Designing a minibinder against ribonuclease VapC

A tryptophan on one of the target's helices is the most distinctive residue of this site on VapC, a bacterial ribonuclease. Around it lie leucines, valines, alanines and polar side chains, spread over helices and loops. The binder is a helical protein of 65 residues. Everything said here about binding, structures and outcomes alike, comes from computational prediction and has not been measured.

Target sequence: MTGLDCNILVQLALADHPANAATVAVVQAEVQSSNRLVFPPLVINEFLHIITDARRFNPPLTMVEALDWVENFLANPAVGLLEPTPESLRQTLRWMREFNLGRKRILDTHLAAVLHTAGVRRLLTSNPGDFTVFGVFEIITPEKV

Starting binder: QKPPELTEEEFELLENTEDEETYDKLSKKLMFIFLVYYSSSRKAGKWRKTRQYKLAKKFFKRMKQ

Predicted complex (target, then binder):
């Protein structure tokens, strides 16, 4: 299993994204290695919020386009959802305290805790520096274009 | 750009083969095609109506069971 950060979904969804080709290559390697791509449902919420934002993209996706993308993505057998649990919440709170993390780190720490408590050690992200602090992941980053 | 497609022969082989290597290769090819090409946000509506897409969705439903 390989965890996905939201930026990976954004980079896959936009064929003209500067990191698209590099992201496609890494995702292909994970699928070829039988590494299922996993994430909590909150990553989808973040994706919908980001991809429809006109301040980030010109043009952004419409909400209908974004929902269609998500439906198609989740239908793929290579993709799976991980449910948050009371234990993953406790882990989130522990890491927030241990590393003195502020409000801007809540969503990253949630992602990390859901992956970690599910036994997922591989994490695919374009922001490796956001996750090194937890010390539990093999972090895979698409090459910059 | 048009997505790559499995041929009818490749779909029949995917459904009927007992060879693990062949099954693994073709199923991964199909999953990847759909992960990248048929998930294209601005063209997904057109691709969803193709025969290729409908066959793959039927196969994916069986795989998730």
């Amino acid at each position: 299993m390989t965890g996905l950060d939201c930026n990976i979904l954004v980079q896959l969804a936009l064929a003209d994204h500067p990191a698209n080709a590099a992201t496609v290559a890494v995702v292909q390697a994970e699928v070829q290695s039988s590494n299922r791509l996993v994430f909590p449902p909150l990553v989808i919420n973040e994706f919908l919020h980001i991809i429809t934002d006109a301040r980030r993209f010109n043009p952004p996706l419409t909400m209908v386009e974004a929902l269609d993308w998500v439906e198609n993505f989740l239908a793929n057998p290579a993709v799976g959802l991980l449910e948050p649990t009371p234990e993953s919440l406790r882990q989130t709170l522990r890491w927030m305290r241990e590393f003195n993390l502020g409000r801007k780190r809540i969503l990253d720490t949630h992602l990390a805790a859901v992956l970690h408590t599910a036994g997922v050690r591989r994490l695919l992200t374009s922001n490796p520096g956001d996750f090194t602090v937890f010390g539990v992941f093999e972090i895979i980053t698409p090459e910059k274009v | 750009q048009k997505p790559p497609e499995l041929t009818e022969e490749e779909f029949e082989l995917l459904e009927n083969t007992e060879d693990e290597e062949t099954y693994d290769k073709l199923s991964k090819k199909l999953m990847f095609i759909f992960l990248v090409y048929y998930s294209s946000s601005r063209k997904a509506g057109k691709w969803r109506k193709t025969r290729q897409y409908k066959l793959a969705k039927k196969f994916f439903k069986r795989m998730k069971q």

The tryptophan is the target's W69. At the outset, the binder's second helix runs along the site, with K28 at the target's V31, Q32 and S34, M31 at its N76, P77 and A78, and S39 at W69. From the binder's fourth helix, F60 and M63 rest on the target's P77. Each round mutates the best design so far and is compared with it.

Round 1 makes F32→I, and computed binding goes up. On the second helix, phenylalanine lay against the target's V24 and Q28, whereas isoleucine meets Q28, V31 and Q32. A compact, branched side chain probably fits this stretch of target helix better than a flat ring. The mutation is kept.

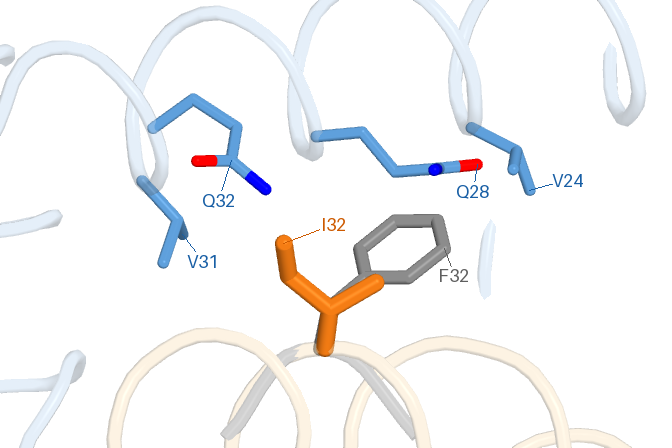
F32→I, with the old side chain in gray, the new one in orange and the target's V24, Q28, V31 and Q32 in blue. Dashes in these pictures mark polar contacts in a single prediction; the text counts only contacts that most of the models share.

Round 2 combines M31→F, R48→S and F60→M, and the result is expected to be a much weaker binder. Previously M31 lay along the target's N76, P77 and A78, F60 shared P77, and R48 only grazed D68 and N72. The variant cannot be placed reliably on the target. Disturbing both residues at the proline is a plausible cause, but no single mutation can be blamed.

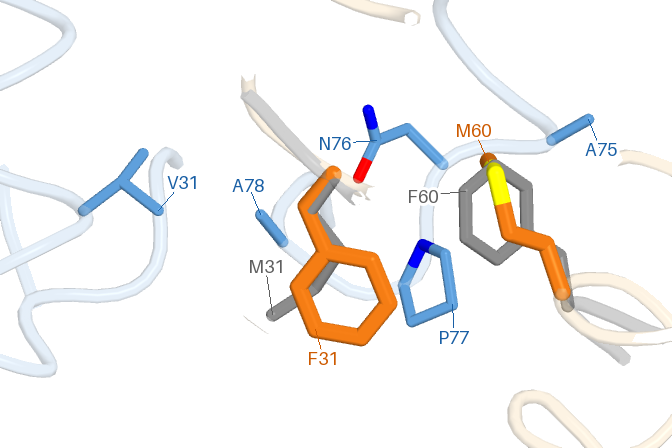
M31→F and F60→M beside the target's V31, A75, N76, P77 and A78.

Round 3 tries R42→A, with little change in computed binding. This loop arginine hydrogen-bonded to the backbone of the target's P59, leaned on L61 and formed a salt bridge with E65. Alanine keeps none of that, which suggests that these interactions add little, as is common for charged side chains near water. R42 stays.

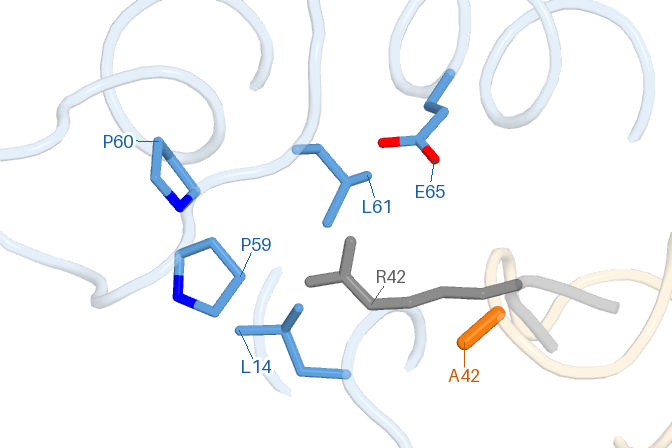
R42→A near the target's L14, P59, P60, L61 and E65.

In round 4, S41→A and R48→A leave computed binding about level. The loop serine had no lasting contact, but alanine nestles against the target's A13, L61 and W69 and forms a backbone hydrogen bond with A13. Position 48 gives up its faint contacts, while the binder's S39 slips off W69 and its V36 off Q28. Gains and losses may cancel, and the pair is set aside.

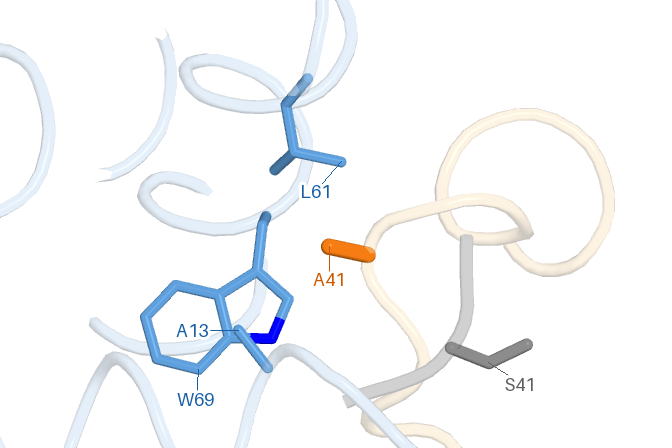
S41→A by the target's A13, L61 and W69, with the old binder laid onto the new pose.

Round 5 introduces F34→W, Y38→I and A44→M, giving what is expected to be a stronger binder. On the second helix, F34 only brushed the target's N76, while tryptophan lies against N72 and N76 and hydrogen-bonds to the N72 backbone, something phenylalanine's ring cannot do. Y38 made no lasting contact, whereas I38 sits against the target's W69 and F73, with a backbone hydrogen bond to W69. M44, on the third helix, just reaches W69 and N72, which alanine did not. Better nonpolar cover around W69 probably helps, though the credit belongs to the group. All three are carried forward.

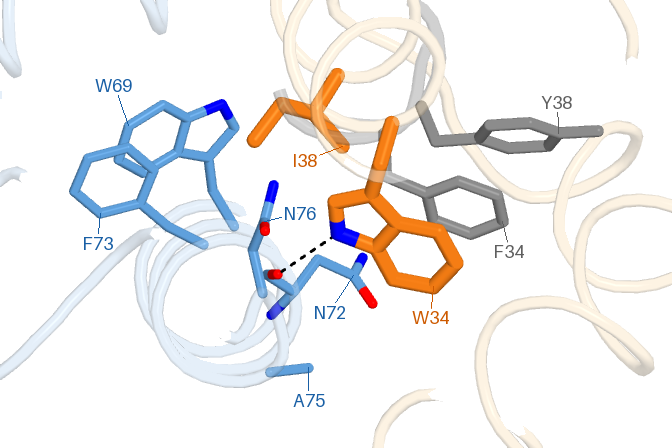
Y38→I and F34→W with the target's W69, N72, F73, A75 and N76.

Round 6 is the reversal I32→F, and computed binding falls sharply. The ring returns to the target's V24 and Q28, abandoning V31 and Q32. Farther along the binder, L35 loses the target's V27, V36 loses Q28 and S39 no longer rests on L12. Isoleucine has now beaten phenylalanine in two backgrounds, perhaps because the ring changes how the whole helix sits.

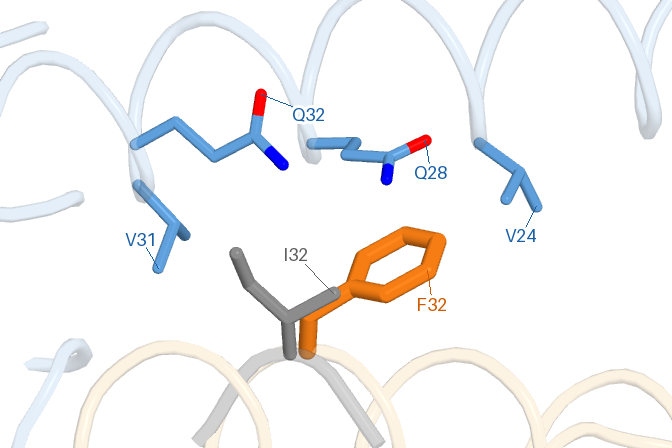
I32→F beside the target's V24, Q28, V31 and Q32.

With M31→Q, S40→N and T50→S, round 7 is expected to give a far weaker binder. Glutamine keeps the backbone hydrogen bond to the target's N76 and still touches N76 and A78, but loses P77. N40 settles on the target's A15, which serine only skimmed, and position 50 stays out of contact. A polar amide is a poorer partner than methionine for a proline ring, so position 31 is a suspect, although the binder's S39 also loses its hold on L12 and N20.

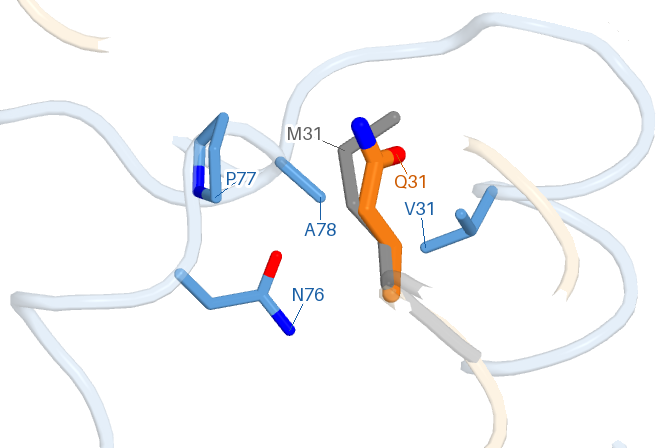
M31→Q with the target's V31, N76, P77 and A78.

Round 8 tests S40→N alone, and computed binding goes down. The loop asparagine again makes fuller contact with the target's A15, and the binder's S39 gains a backbone hydrogen bond there. However, S39 stops resting on the target's L12 and loses its bond to N20. The rearrangement seems to cost more than it brings, so S40 remains.

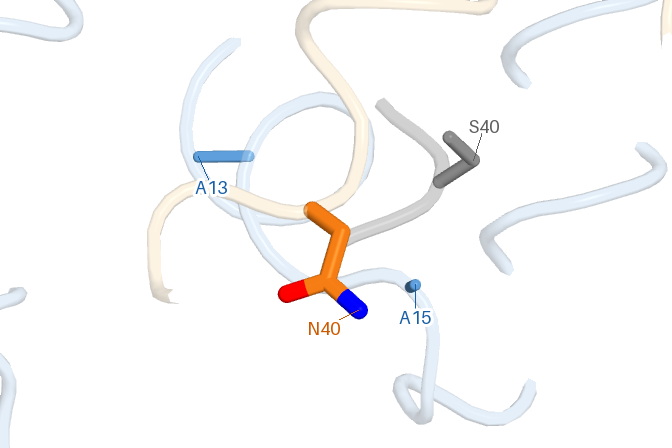
S40→N near the target's A13 and A15, with the old binder laid onto the new pose.

Round 9 pairs S40→N with S41→A, and computed binding rises. N40 lies on the target's A15 as before. Where S41 merely grazed A15, alanine tucks against A13, L61 and W69 and bonds to A13, backbone to backbone. Its methyl group plausibly suits this nonpolar corner better than a hydroxyl. Comparison with round 8 shows that A41 helps when N40 is present, while round 4 cautions that it may not help in every setting. Both mutations are kept.

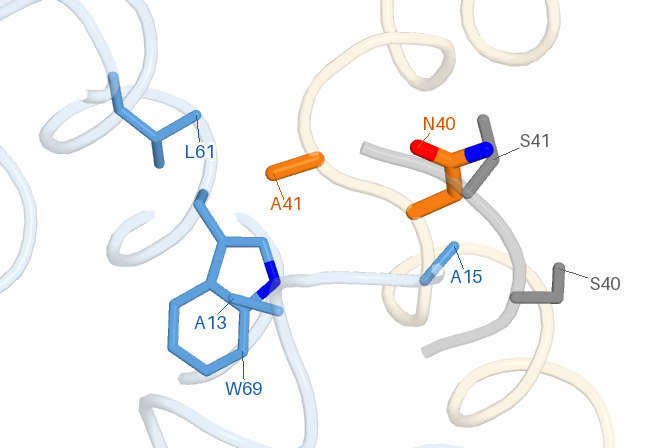
S41→A and S40→N by the target's A13, A15, L61 and W69, with the old binder laid onto the new pose.

Round 10 makes R48→A, K49→N and L55→R, and this variant is expected to be a stronger binder. R48, on the third helix, had a salt bridge with the target's D68, which alanine gives up. Positions 49 and 55, in a loop and the fourth helix, have no lasting target contact before or after. The contacts do not explain the gain. This becomes the best design so far.

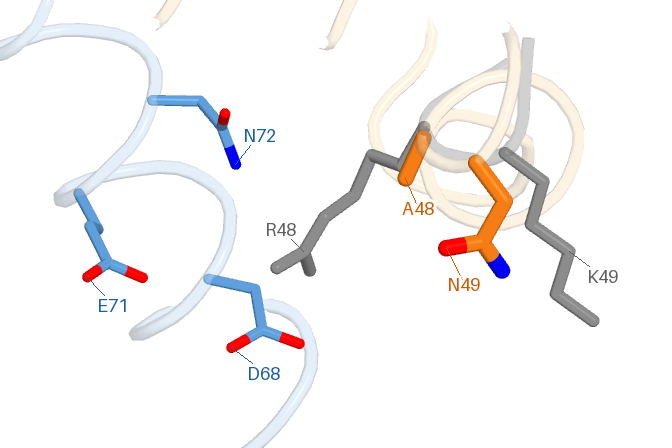
R48→A and K49→N near the target's D68, E71 and N72.

After D24→E, V36→K and G45→R in round 11, computed binding is essentially unchanged. Position 24 stays clear of the target, and K36 only skims the target's V24 and Q28, much as valine skimmed Q28. R45 adds a salt bridge to the target's D68 where glycine had no contact, and the binder's K57 adds one to E71. Exposed charge pairs again seem to count for little, and the mutations are not kept.

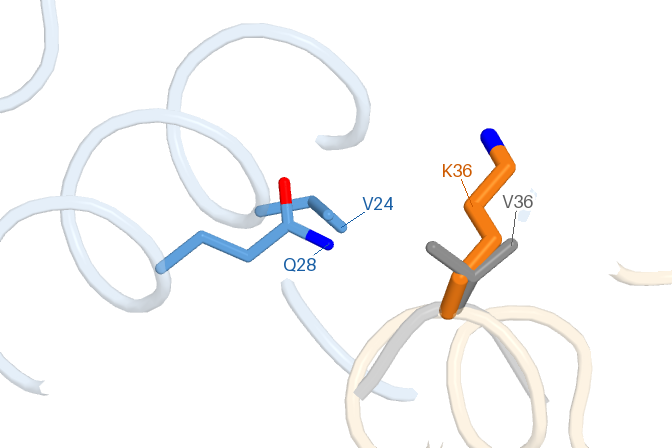
V36→K beside the target's V24 and Q28.

Round 12 brings M31→Q and G45→R, and computed binding drops steeply. Glutamine only brushes the target's V31 and N76, losing methionine's contacts with P77 and A78 and the backbone bond to N76. R45 finds a salt bridge, now with the target's E65. Since R45 was tolerated in round 11, losing methionine is the likelier cause.

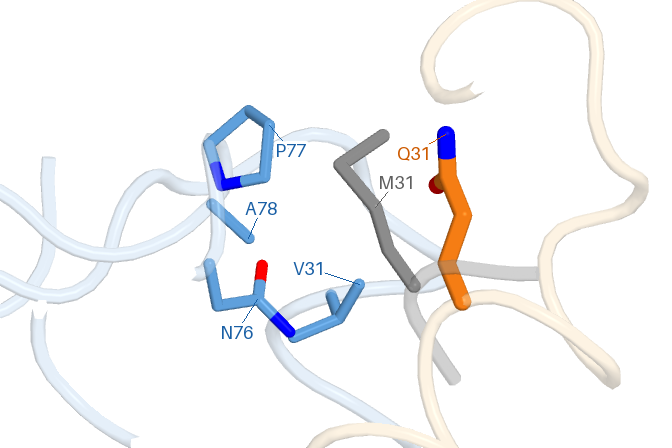
M31→Q near the target's V31, N76, P77 and A78.

Round 13 combines I38→L, R42→W and F60→G, yielding what is expected to be a much weaker binder. Leucine preserves isoleucine's contacts with the target's W69 and N72 and adds F73. W42 loses the arginine's contacts with P59 and L61, as alanine did without harm in round 3. Glycine hardly reaches the target's A75 and P77, where F60 had covered A75, N76 and P77. Removing that ring, and putting a flexible glycine in a helix, is the most plausible cause, though it is not isolated.

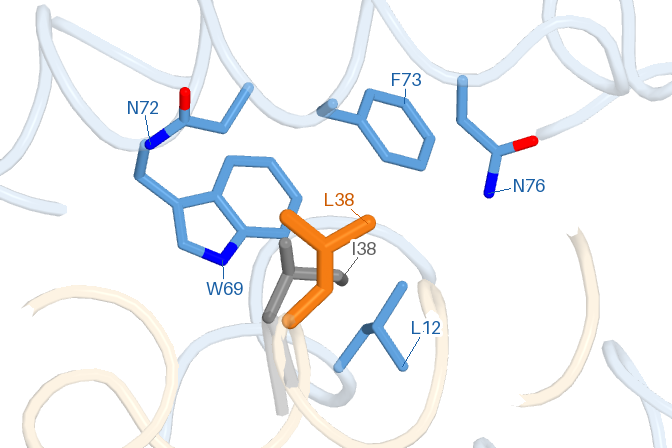
I38→L with the target's L12, W69, N72, F73 and N76.

For M31→Q with V36→K in round 14, computed binding goes far down. No dependable arrangement of the complex emerges, so new contacts cannot be read. M31 had been seated on the target's N76, P77 and A78, while V36 was marginal and its replacement was tolerated in round 11. Suspicion again falls on position 31.

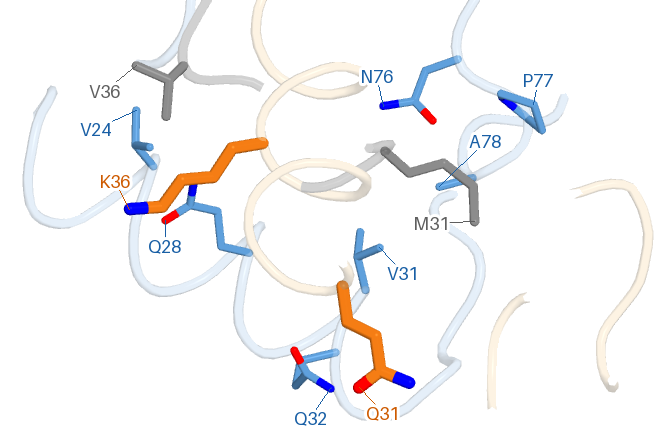
M31→Q and V36→K by the target's V24, Q28, V31, Q32, N76, P77 and A78, with the variant laid onto the earlier design's pose.

Round 15 makes D24→E, M31→Q and V36→K, and this too is expected to be a far weaker binder. Its placement on the target is uncertain. D24 had no lasting contact, and the set differs from that of round 11 only in having Q31 instead of R45, which fits a need for methionine at the target's P77 loop.

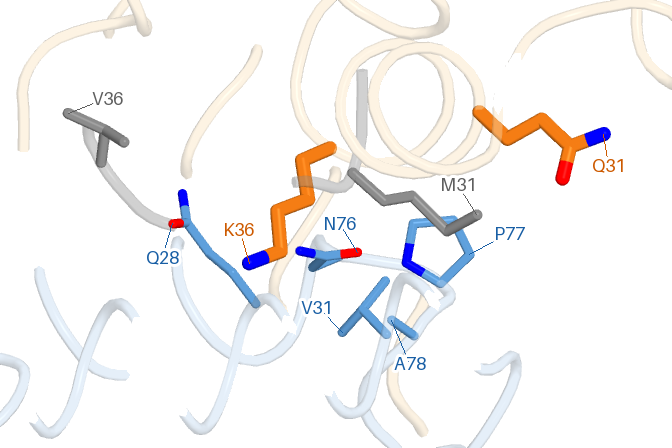
M31→Q and V36→K by the target's Q28, V31, N76, P77 and A78, with the variant laid onto the earlier design's pose.

In round 16, M31→Q, G45→R and R51→K send computed binding sharply down. Again the binder's position is too uncertain to interpret. Of the original residues, only M31 was in steady contact with the target. Glutamine has never been tested there alone, but it has accompanied a large predicted loss with every set of partners.

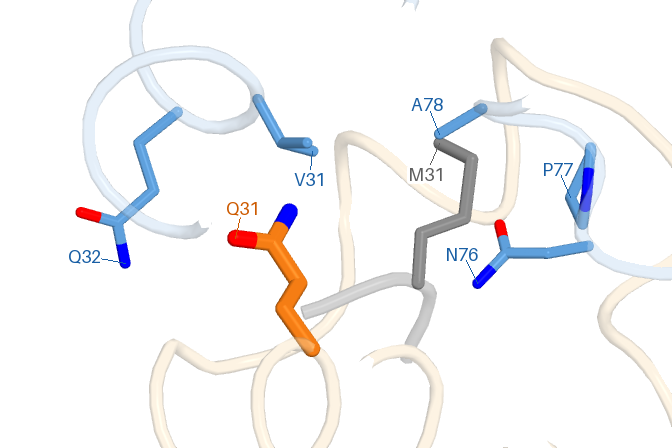
M31→Q near the target's V31, Q32, N76, P77 and A78.

Round 17 tries K28→W, I32→V and I38→Y, all on the second helix, and a much weaker binder is expected. Tryptophan touches the target's V31 and S34 but loses lysine's hydrogen bonds to S34 and the Q32 backbone. The shorter valine keeps the target's Q28 and V31 but misses Q32. Tyrosine leaves W69, retaining only a backbone hydrogen bond with N72. Each mutation gives something up, and their shares cannot be separated.

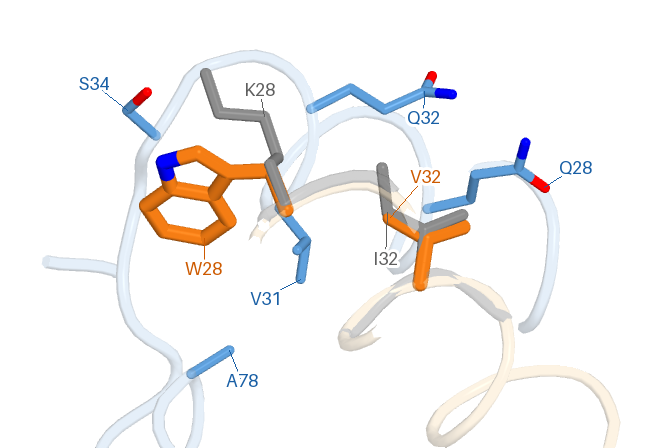
K28→W and I32→V with the target's Q28, V31, Q32, S34 and A78.

Round 18 makes E18→T and V36→K, and computed binding holds roughly steady. Loop position 18 has no lasting target contact with either residue, and K36 again only grazes the target's V24 and Q28. The pair is not kept, but it strengthens the inference that Q31 drove the losses in rounds 14 and 15.

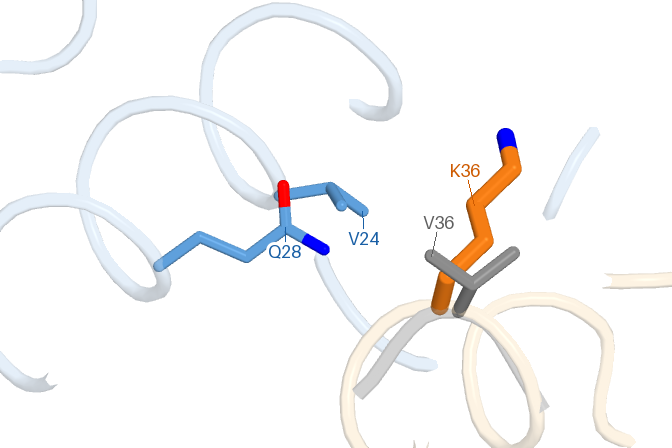
V36→K next to the target's V24 and Q28.

Round 19 tests G45→R alone, with no clear shift in computed binding. Neither residue holds a contact with the target from this spot on the third helix, so the earlier salt bridges appear incidental. G45 stays, and the result points further to Q31 as the problem in rounds 12 and 16.

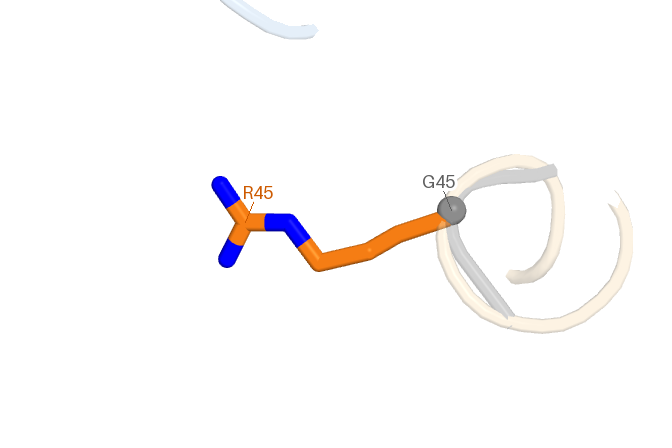
G45→R, with no target residue close enough to be drawn.

The best design overall is the one from round 10, carrying F32→I, F34→W, Y38→I, S40→N, S41→A, A44→M, R48→A, K49→N and L55→R. It is expected to be a much stronger binder than the starting design, and its interface is predicted with confidence.

Final binder: QKPPELTEEEFELLENTEDEETYDKLSKKLMIIWLVYISNARKMGKWANTRQYKRAKKFFKRMKQ

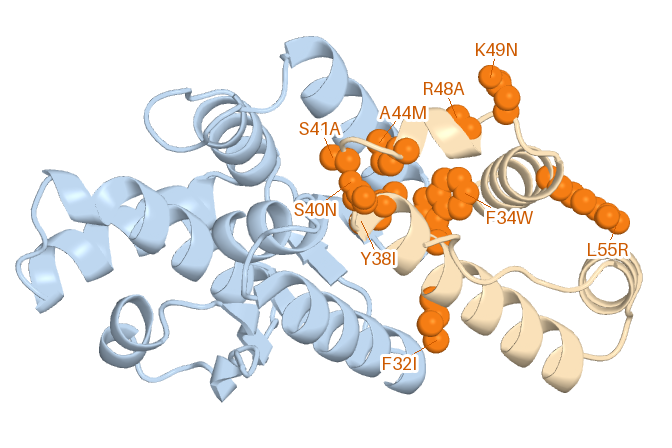
The whole final complex, with the target in pale blue, the binder in pale orange and the side chains that differ from the start as orange spheres.

Against this target, the predictions favor well-fitted nonpolar side chains along the binder's second helix and its neighbors. The target's N76, P77 and A78 call for methionine at binder position 31, with F60 and M63 also covering the proline. The target's Q28, V31 and Q32 prefer isoleucine to phenylalanine at position 32, the best isolated result, with L35 alongside and K28 supplying hydrogen bonds. Around the target's W69 and N72, the favored group is a tryptophan at 34 that can donate a hydrogen bond, a branched aliphatic residue at 38 and methionine at 44. In the adjoining binder loop, a small alanine at 41 fits against the target's A13, L61 and W69, and N40 is favored only in its company.

The predictions argue against glutamine at binder position 31 and phenylalanine at 32. On evidence from combined mutations only, they also discourage removing the ring at 60 or changing K28, I32 and I38 together. Positions 18, 24, 36 and 45 tolerate the substitutions tried, and salt bridges to the target's E65, D68 or E71 bring no clear predicted benefit.